The starting design was a 63-residue minibinder of three helices, modelled against a WhiB family transcriptional regulator. All structures were computed, and every change in binding reflects a prediction model's assessment of the interface rather than a measurement.

Target: MSNPYSLPLPEPESWTNQAKCGQRYYDEVDKNYKNVYDPDLWFPPRDKALYKPIADKAKAICFGKDGKGECPVRMQCLMFADAEDEVHGIWGGMSHRERNALKRKAKKSGTTLEELAKKASRQP

Starting design: NLSEEEKLILALEKIKEEVKKLKKKDDVLDVVLKVLKEFNIGGSPPFIHDIRKLAEKEFDKNQ

Here is the predicted structure of the unmutated complex.
């Protein structure tokens, strides 16, 4: 389909279709697609009083603590955020601050962020 | 009843108009999230990231 407006349609990377947080379902009553999860959970407000409860919920979903399994592309998501130097939002179950802390831990341990992220994936 | 593509096109046009009103580039993300929610458009952080980058380019055109 053509896009008659100036902004181009995005073309996401193939792994993003597997992301747990982007899951949608078809609502037969409303005859429309709906999000399984509220996308705002992964971009918590910067207000300190509101941030932690929302961020914790997003992180729990990414790690499968909601009982629906760990996100199958959690590592790819985390590595994408690292490559893009993302400062906003929850990526691969981690905030920017947490991702940087893990990077520092990897450096001290003589390993990589990727290796530490793999170990975190193996822990339910 | 709009298709998913039609909703996305309308949302992108609204984002374009709203970012013209912004003074700070850091506020672009908030506009993107608000509009995508208004049009019931979902997405993972990478999808929202891609839309935000497009909207930031539009913001930069207005500087």
């Amino acid at each position: 389909m053509s896009n008659p407006y100036s902004l181009p349609l995005p073309e996401p990377e193939s792994w993003t279709n597997q992301a747990k947080c982007g899951q949608r379902y078809y609502d037969e009553v409303d005859k429309n697609y709906k999000n399984v999860y509220d996308p705002d959970l992964w971009f918590p407000p910067r207000d300190k009083a509101l941030y932690k409860p929302i961020a914790d919920k997003a992180k729990a979903i990414c790690f499968g603590k909601d009982g629906k399994g760990e996100c199958p592309v959690r590592m790819q998501c985390l590595m994408f955020a690292d490559a893009e130097d993302e400062v906003h939002g929850i990526w691969g179950g981690m905030s920017h601050r947490e991702r940087n802390a893990l990077k520092r831990k990897a450096k001290k341990s003589g390993t990589t962020l990727e290796e530490l992220a793999k170990k975190a994936s193996r822990q339910p | 009843n709009l298709s998913e593509e039609e909703k996305l096109i309308l949302a992108l046009e609204k984002i374009k108009e709203e970012v013209k009103k912004l003074k700070k580039k850091d506020d672009v993300l908030d506009v993107v999230l608000k509009v995508l929610k208004e049009f019931n458009i979902g997405g993972s952080p990478p999808f929202i990231h891609d839309i935000r980058k497009l909207a930031e380019k539009e913001f930069d055109k207005n500087q």

Binder helix 1 lay along the target's N-terminal loop, while helix 2 covered target F43 and reached the acidic D38 and D40. At the start of helix 3, binder P45 and P46 sat among the target's aromatic W15, W42, F43, F80 and W91. Each variant was made from and compared with the baseline, the best design up to that point.

The first variant, G42->W, replaced a loop glycine that grazed target R24 and N35. It ranked lower and could not be placed reliably on the target. The loop may lack room for an indole, or may need glycine's backbone freedom.

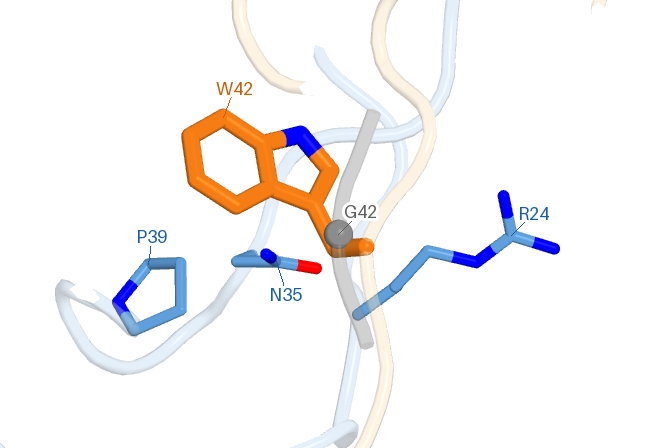
G42->W beside target R24, N35 and P39, with the old residue in gray, the new one in orange and target residues in blue. These views use one predicted model apiece and draw its polar contacts as dashes; the text counts only contacts that most of the models share.

K7->I and K37->P removed two lysines, the first hydrogen-bonded to target N32 and the second salt-bridged to target D38 and D40. Computed binding went down, leaving the binding mode uncertain. Either lost polar contact could be responsible, as could a proline distorting helix 2.

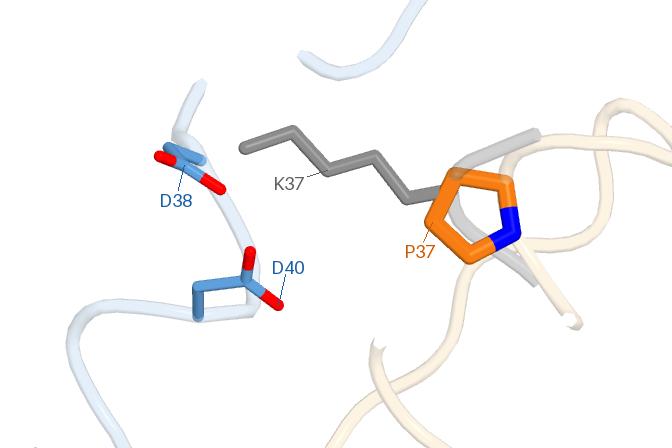
K37->P beside target D38 and D40.

In helix 3, D50->S altered a residue resting on target P10, and R52->K the partner of target E86. The pair was predicted to be harmless. Serine still met P10 and lysine kept the salt bridge, suggesting that either positive side chain can serve at position 52.

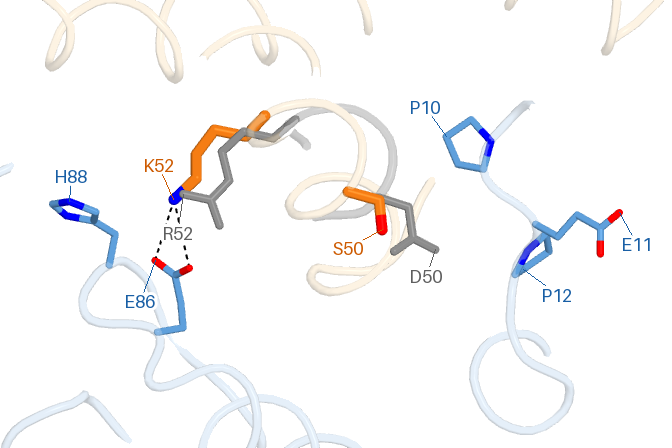
D50->S and R52->K with target P10, E86 and H88.

L33->Y enlarged a leucine lying against target F43, while I51->D put a charge at a site just brushing target P10. The modelled interface deteriorated sharply, and no dependable pose emerged. Tyrosine may have crowded F43, or aspartate may have disturbed the binder's hydrophobic packing.

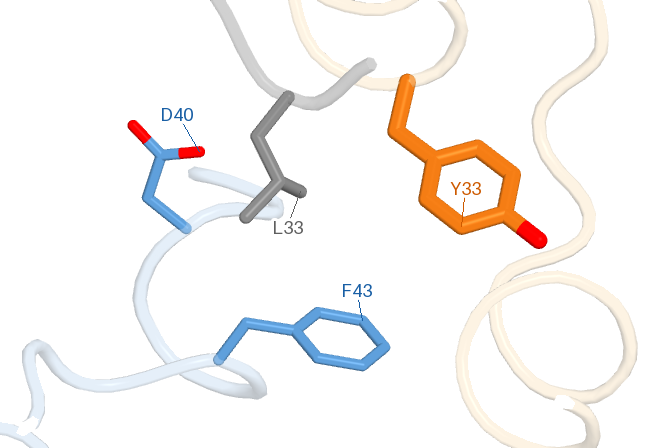
L33->Y, laid onto the baseline pose, with target D40 and F43.

L29->P was combined with N40->I. Binder L29 had contacted target F43 and H88, and N40 had hydrogen-bonded to target R24 through its own backbone and to the backbone of target Y33. The variant was expected to reduce affinity. Its placement was unresolved, but a proline within helix 2 and the loss of the asparagine amide are both plausible causes.

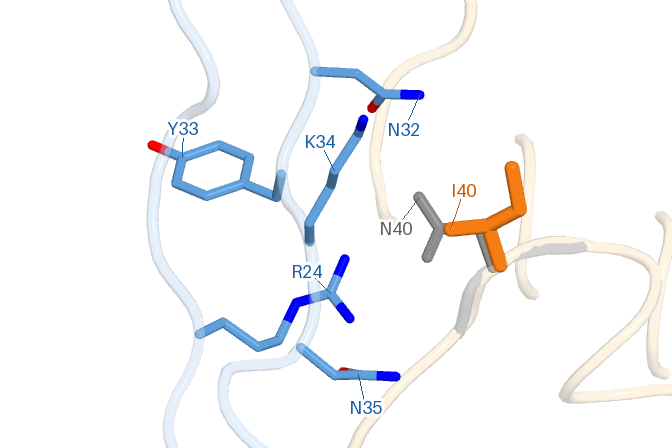
N40->I, superposed on the baseline pose, with target R24, N32 and Y33.

F47->M exchanged the ring lying on target P10 for a flexible side chain. Computed binding held level. Methionine found no consistent partner, so the ring's contact appeared dispensable.

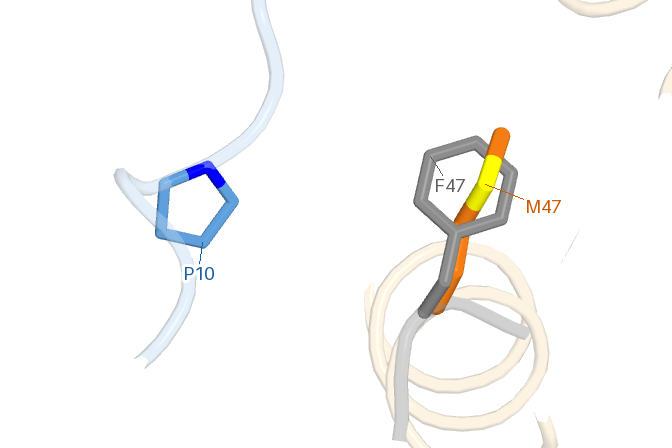
F47->M beside target P10.

I9->A shortened a helix 1 residue that leaned on target P4 and Y5. The variant ranked alongside the baseline. Alanine made no lasting contact, and binder E13 and K16 let go of target Y5 and S6, implying that this stretch contributed little in the starting design.

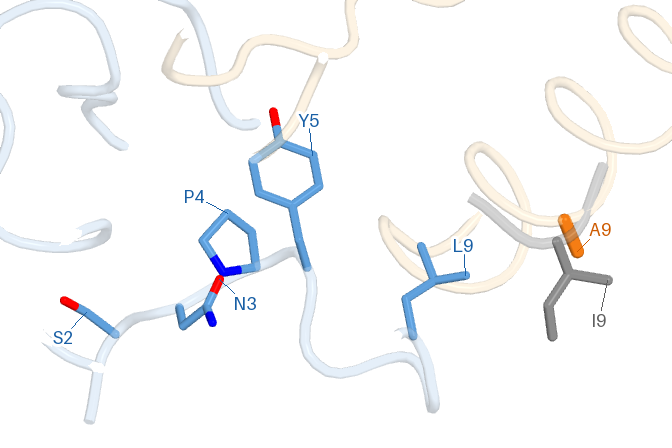
I9->A with target P4, Y5 and L9.

K16->R changed the hydrogen-bond partner of target S6, and F47->A stripped away the ring next to target P10. Little effect on affinity was predicted. Arginine settled against target L7 while alanine had no stable contact, again suggesting that position 47 did not need a ring.

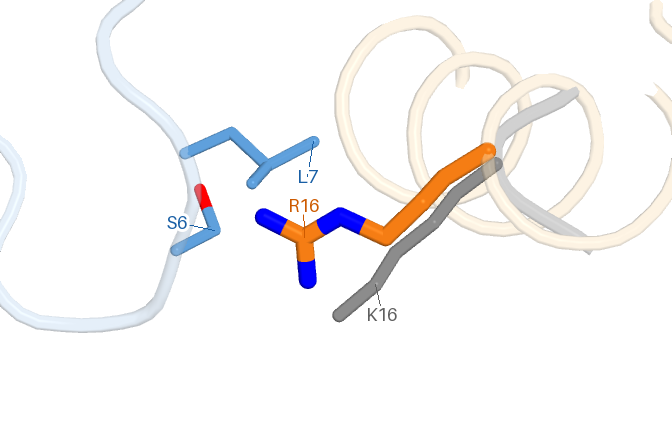
K16->R with target S6 and L7.

D30->G, at a helix 2 site with no regular target partner, accompanied N40->S, at the residue bonded to target R24 and Y33. The modelled interface neither improved nor deteriorated. Serine only skimmed target R24, N32 and Y33, so the hydrogen bonds seemed expendable. The earlier loss with L29->P and N40->I thus more likely came from introducing proline or isoleucine.

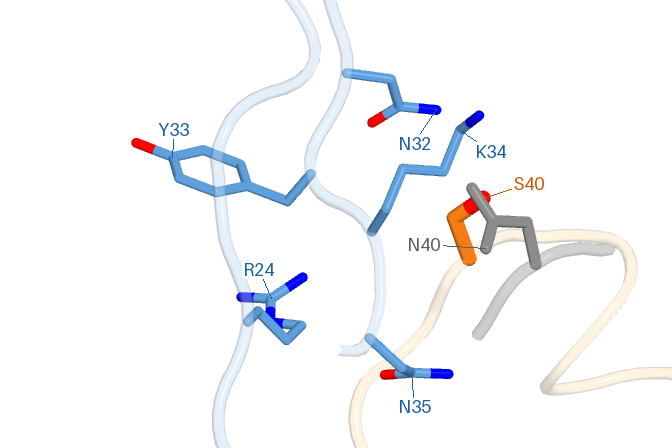
N40->S with target R24, N32 and Y33.

E4->Y replaced a glutamate that paired with target R24 and touched Y33, and L12->M a leucine against target L9. Computed binding was essentially unchanged. Tyrosine lay against R24 and methionine reached target L7, so new packing may have offset the lost salt bridge.

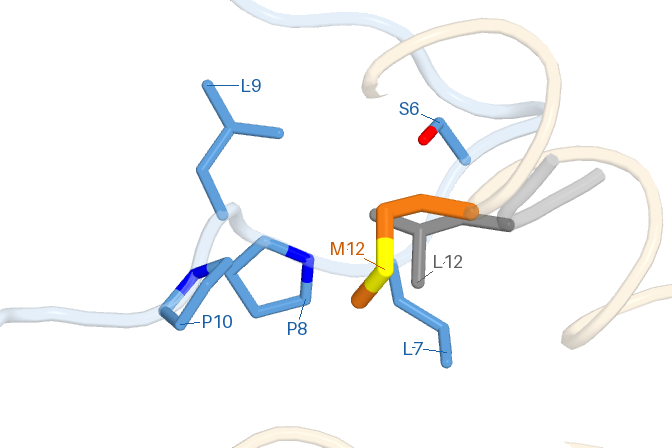
L12->M with target L7, P8 and L9.

P45->V, still made on the starting design, changed the residue nestled among target C21, W42, F43 and W91. The modelled interface improved greatly, and this variant became the baseline. Valine kept the same neighbours, while helix 1 contacts shifted, with binder E13 bonding to target N3 and binder I15 meeting target L7. The contacts alone do not explain so large a gain, though branched valine may fill the aromatic pocket better than proline's ring.

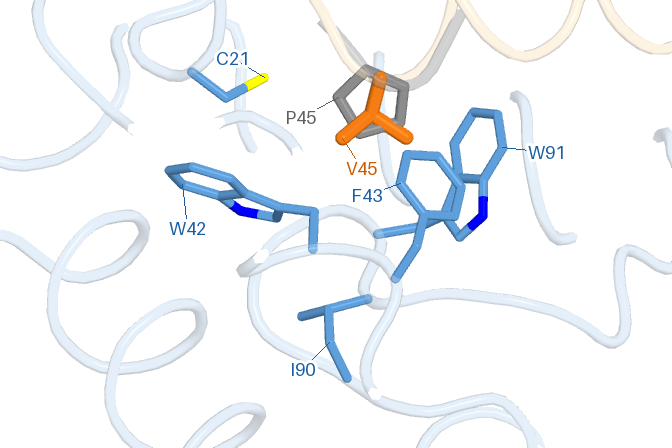
P45->V among target C21, W42, F43, I90 and W91.

E58->Q neutralized a helix 3 residue resting on target L7. It was predicted to leave affinity about the same. Glutamine preserved the contact, which probably depends more on shape than on charge.

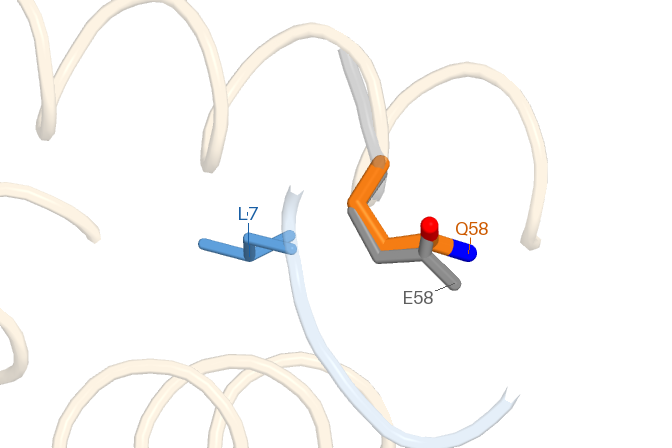
E58->Q beside target L7.

G43->S added a side chain to a loop residue lightly touching target C21, G22 and N35, and F47->M again replaced the ring on target P10. Computed binding went up, and both mutations joined the baseline. Serine met target P39, methionine held P10, and the backbone of binder I41 gained a hydrogen bond to target N35. Since F47->M alone had been neutral, a better-seated loop is the likelier cause, although that test preceded P45->V and serine was never tried alone.

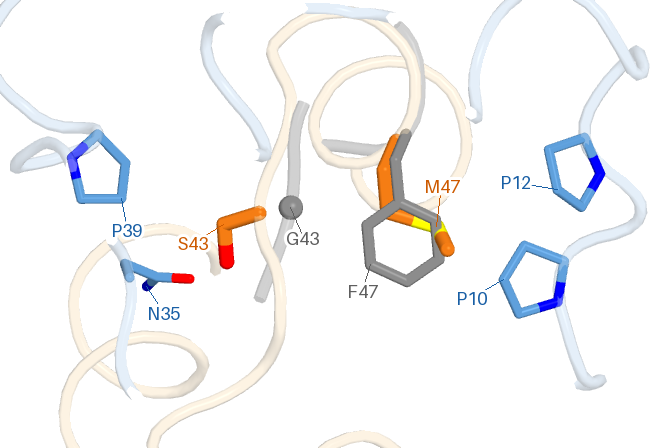
G43->S and F47->M with target P10, P12, N35 and P39.

I9->A was paired with A55->M. By now binder I9 only grazed target S6 and L9, and A55 was in marginal contact with target L7. The combination was predicted to be harmful. Alanine touched target Y5 and methionine lay on target L7, which lost its contacts with binder L12 and I15. As I9->A had been tolerated earlier, methionine may have displaced helix 1 from L7, but the baselines differed.

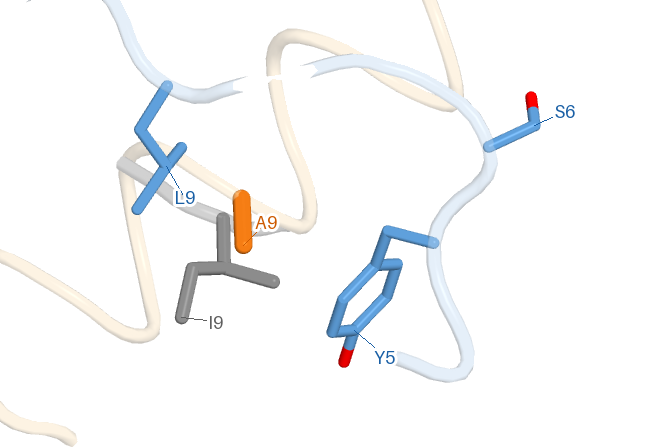
I9->A with target Y5, S6 and L9.

E4->Y and K37->R altered the residues salt-bridged to target R24 and to target D38 and D40, respectively. The variant ranked far lower. Arginine kept both acidic partners and tyrosine lay against R24, but binder N40 lost its hydrogen bonds to R24. Disruption there may have contributed, yet E4->Y and N40->S had each been tolerated in earlier pairs, so the contacts do not fully explain the drop and arginine cannot be cleared.

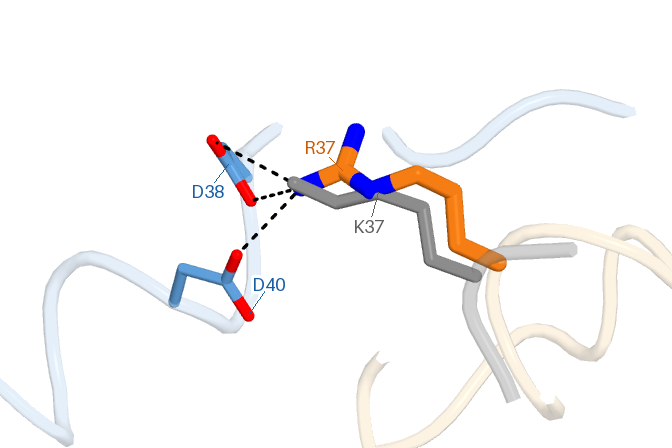
K37->R with target D38 and D40.

I41->V trimmed the loop residue whose backbone bonded to target N35, and S44->N extended one at the fringe of target T16, A19, C21 and G22. Computed binding stayed about level. Asparagine bonded to the T16 backbone and contacted A19 and C21, but the N35 bond disappeared, as did the contacts of binder S43 and M47 with target P39 and P10. Gains and losses may have cancelled.

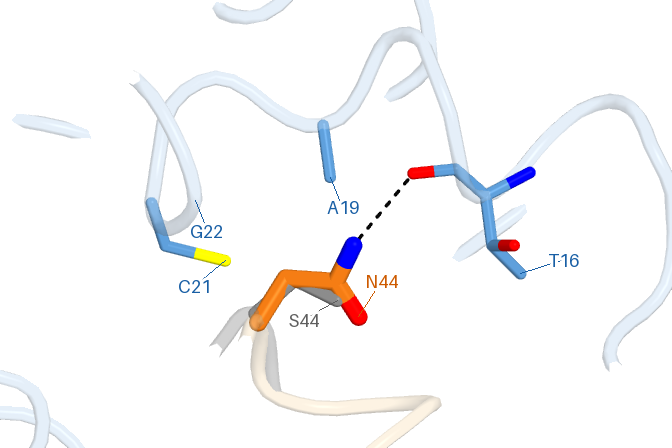
S44->N with target T16, A19, C21 and G22.

The best design overall carried G43->S, P45->V and F47->M. It ranked far higher than the starting design, and its interface was predicted with confidence.

Final design: NLSEEEKLILALEKIKEEVKKLKKKDDVLDVVLKVLKEFNIGSSVPMIHDIRKLAEKEFDKNQ

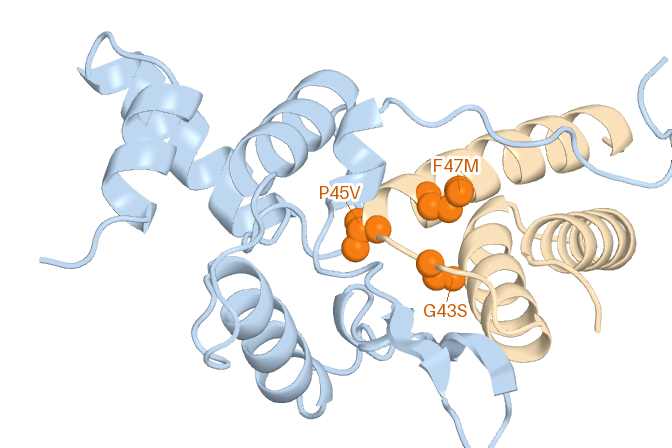
The final complex, with the target in pale blue, the binder in pale orange and the side chains from G43->S, P45->V and F47->M as orange spheres.

The predictions favor a binder that fits a compact, branched hydrophobic residue, here V45, among target C21, W42, F43 and W91. Binder P46 and H49 extend the packing over target W91, while L29, L33 and I48 surround target F43. The preceding loop fared best with G42 retained and a small S43 against target P39, together with M47 on target P10. Positive side chains at binder positions 37 and 52 face target D38, D40 and E86; lysine is the safer choice at 37, whereas lysine or arginine served at 52. Nonpolar binder residues 8, 12 and 15 cover target L7 and L9, and binder positions 47, 50 and 58 tolerated substitution.

The predictions disfavor tryptophan at binder position 42. With the caveat that these were tested in pairs, they also argue against prolines in helix 2, tyrosine at 33 with aspartate at 51, alanine at 9 with methionine at 55, and tyrosine at 4 with arginine at 37.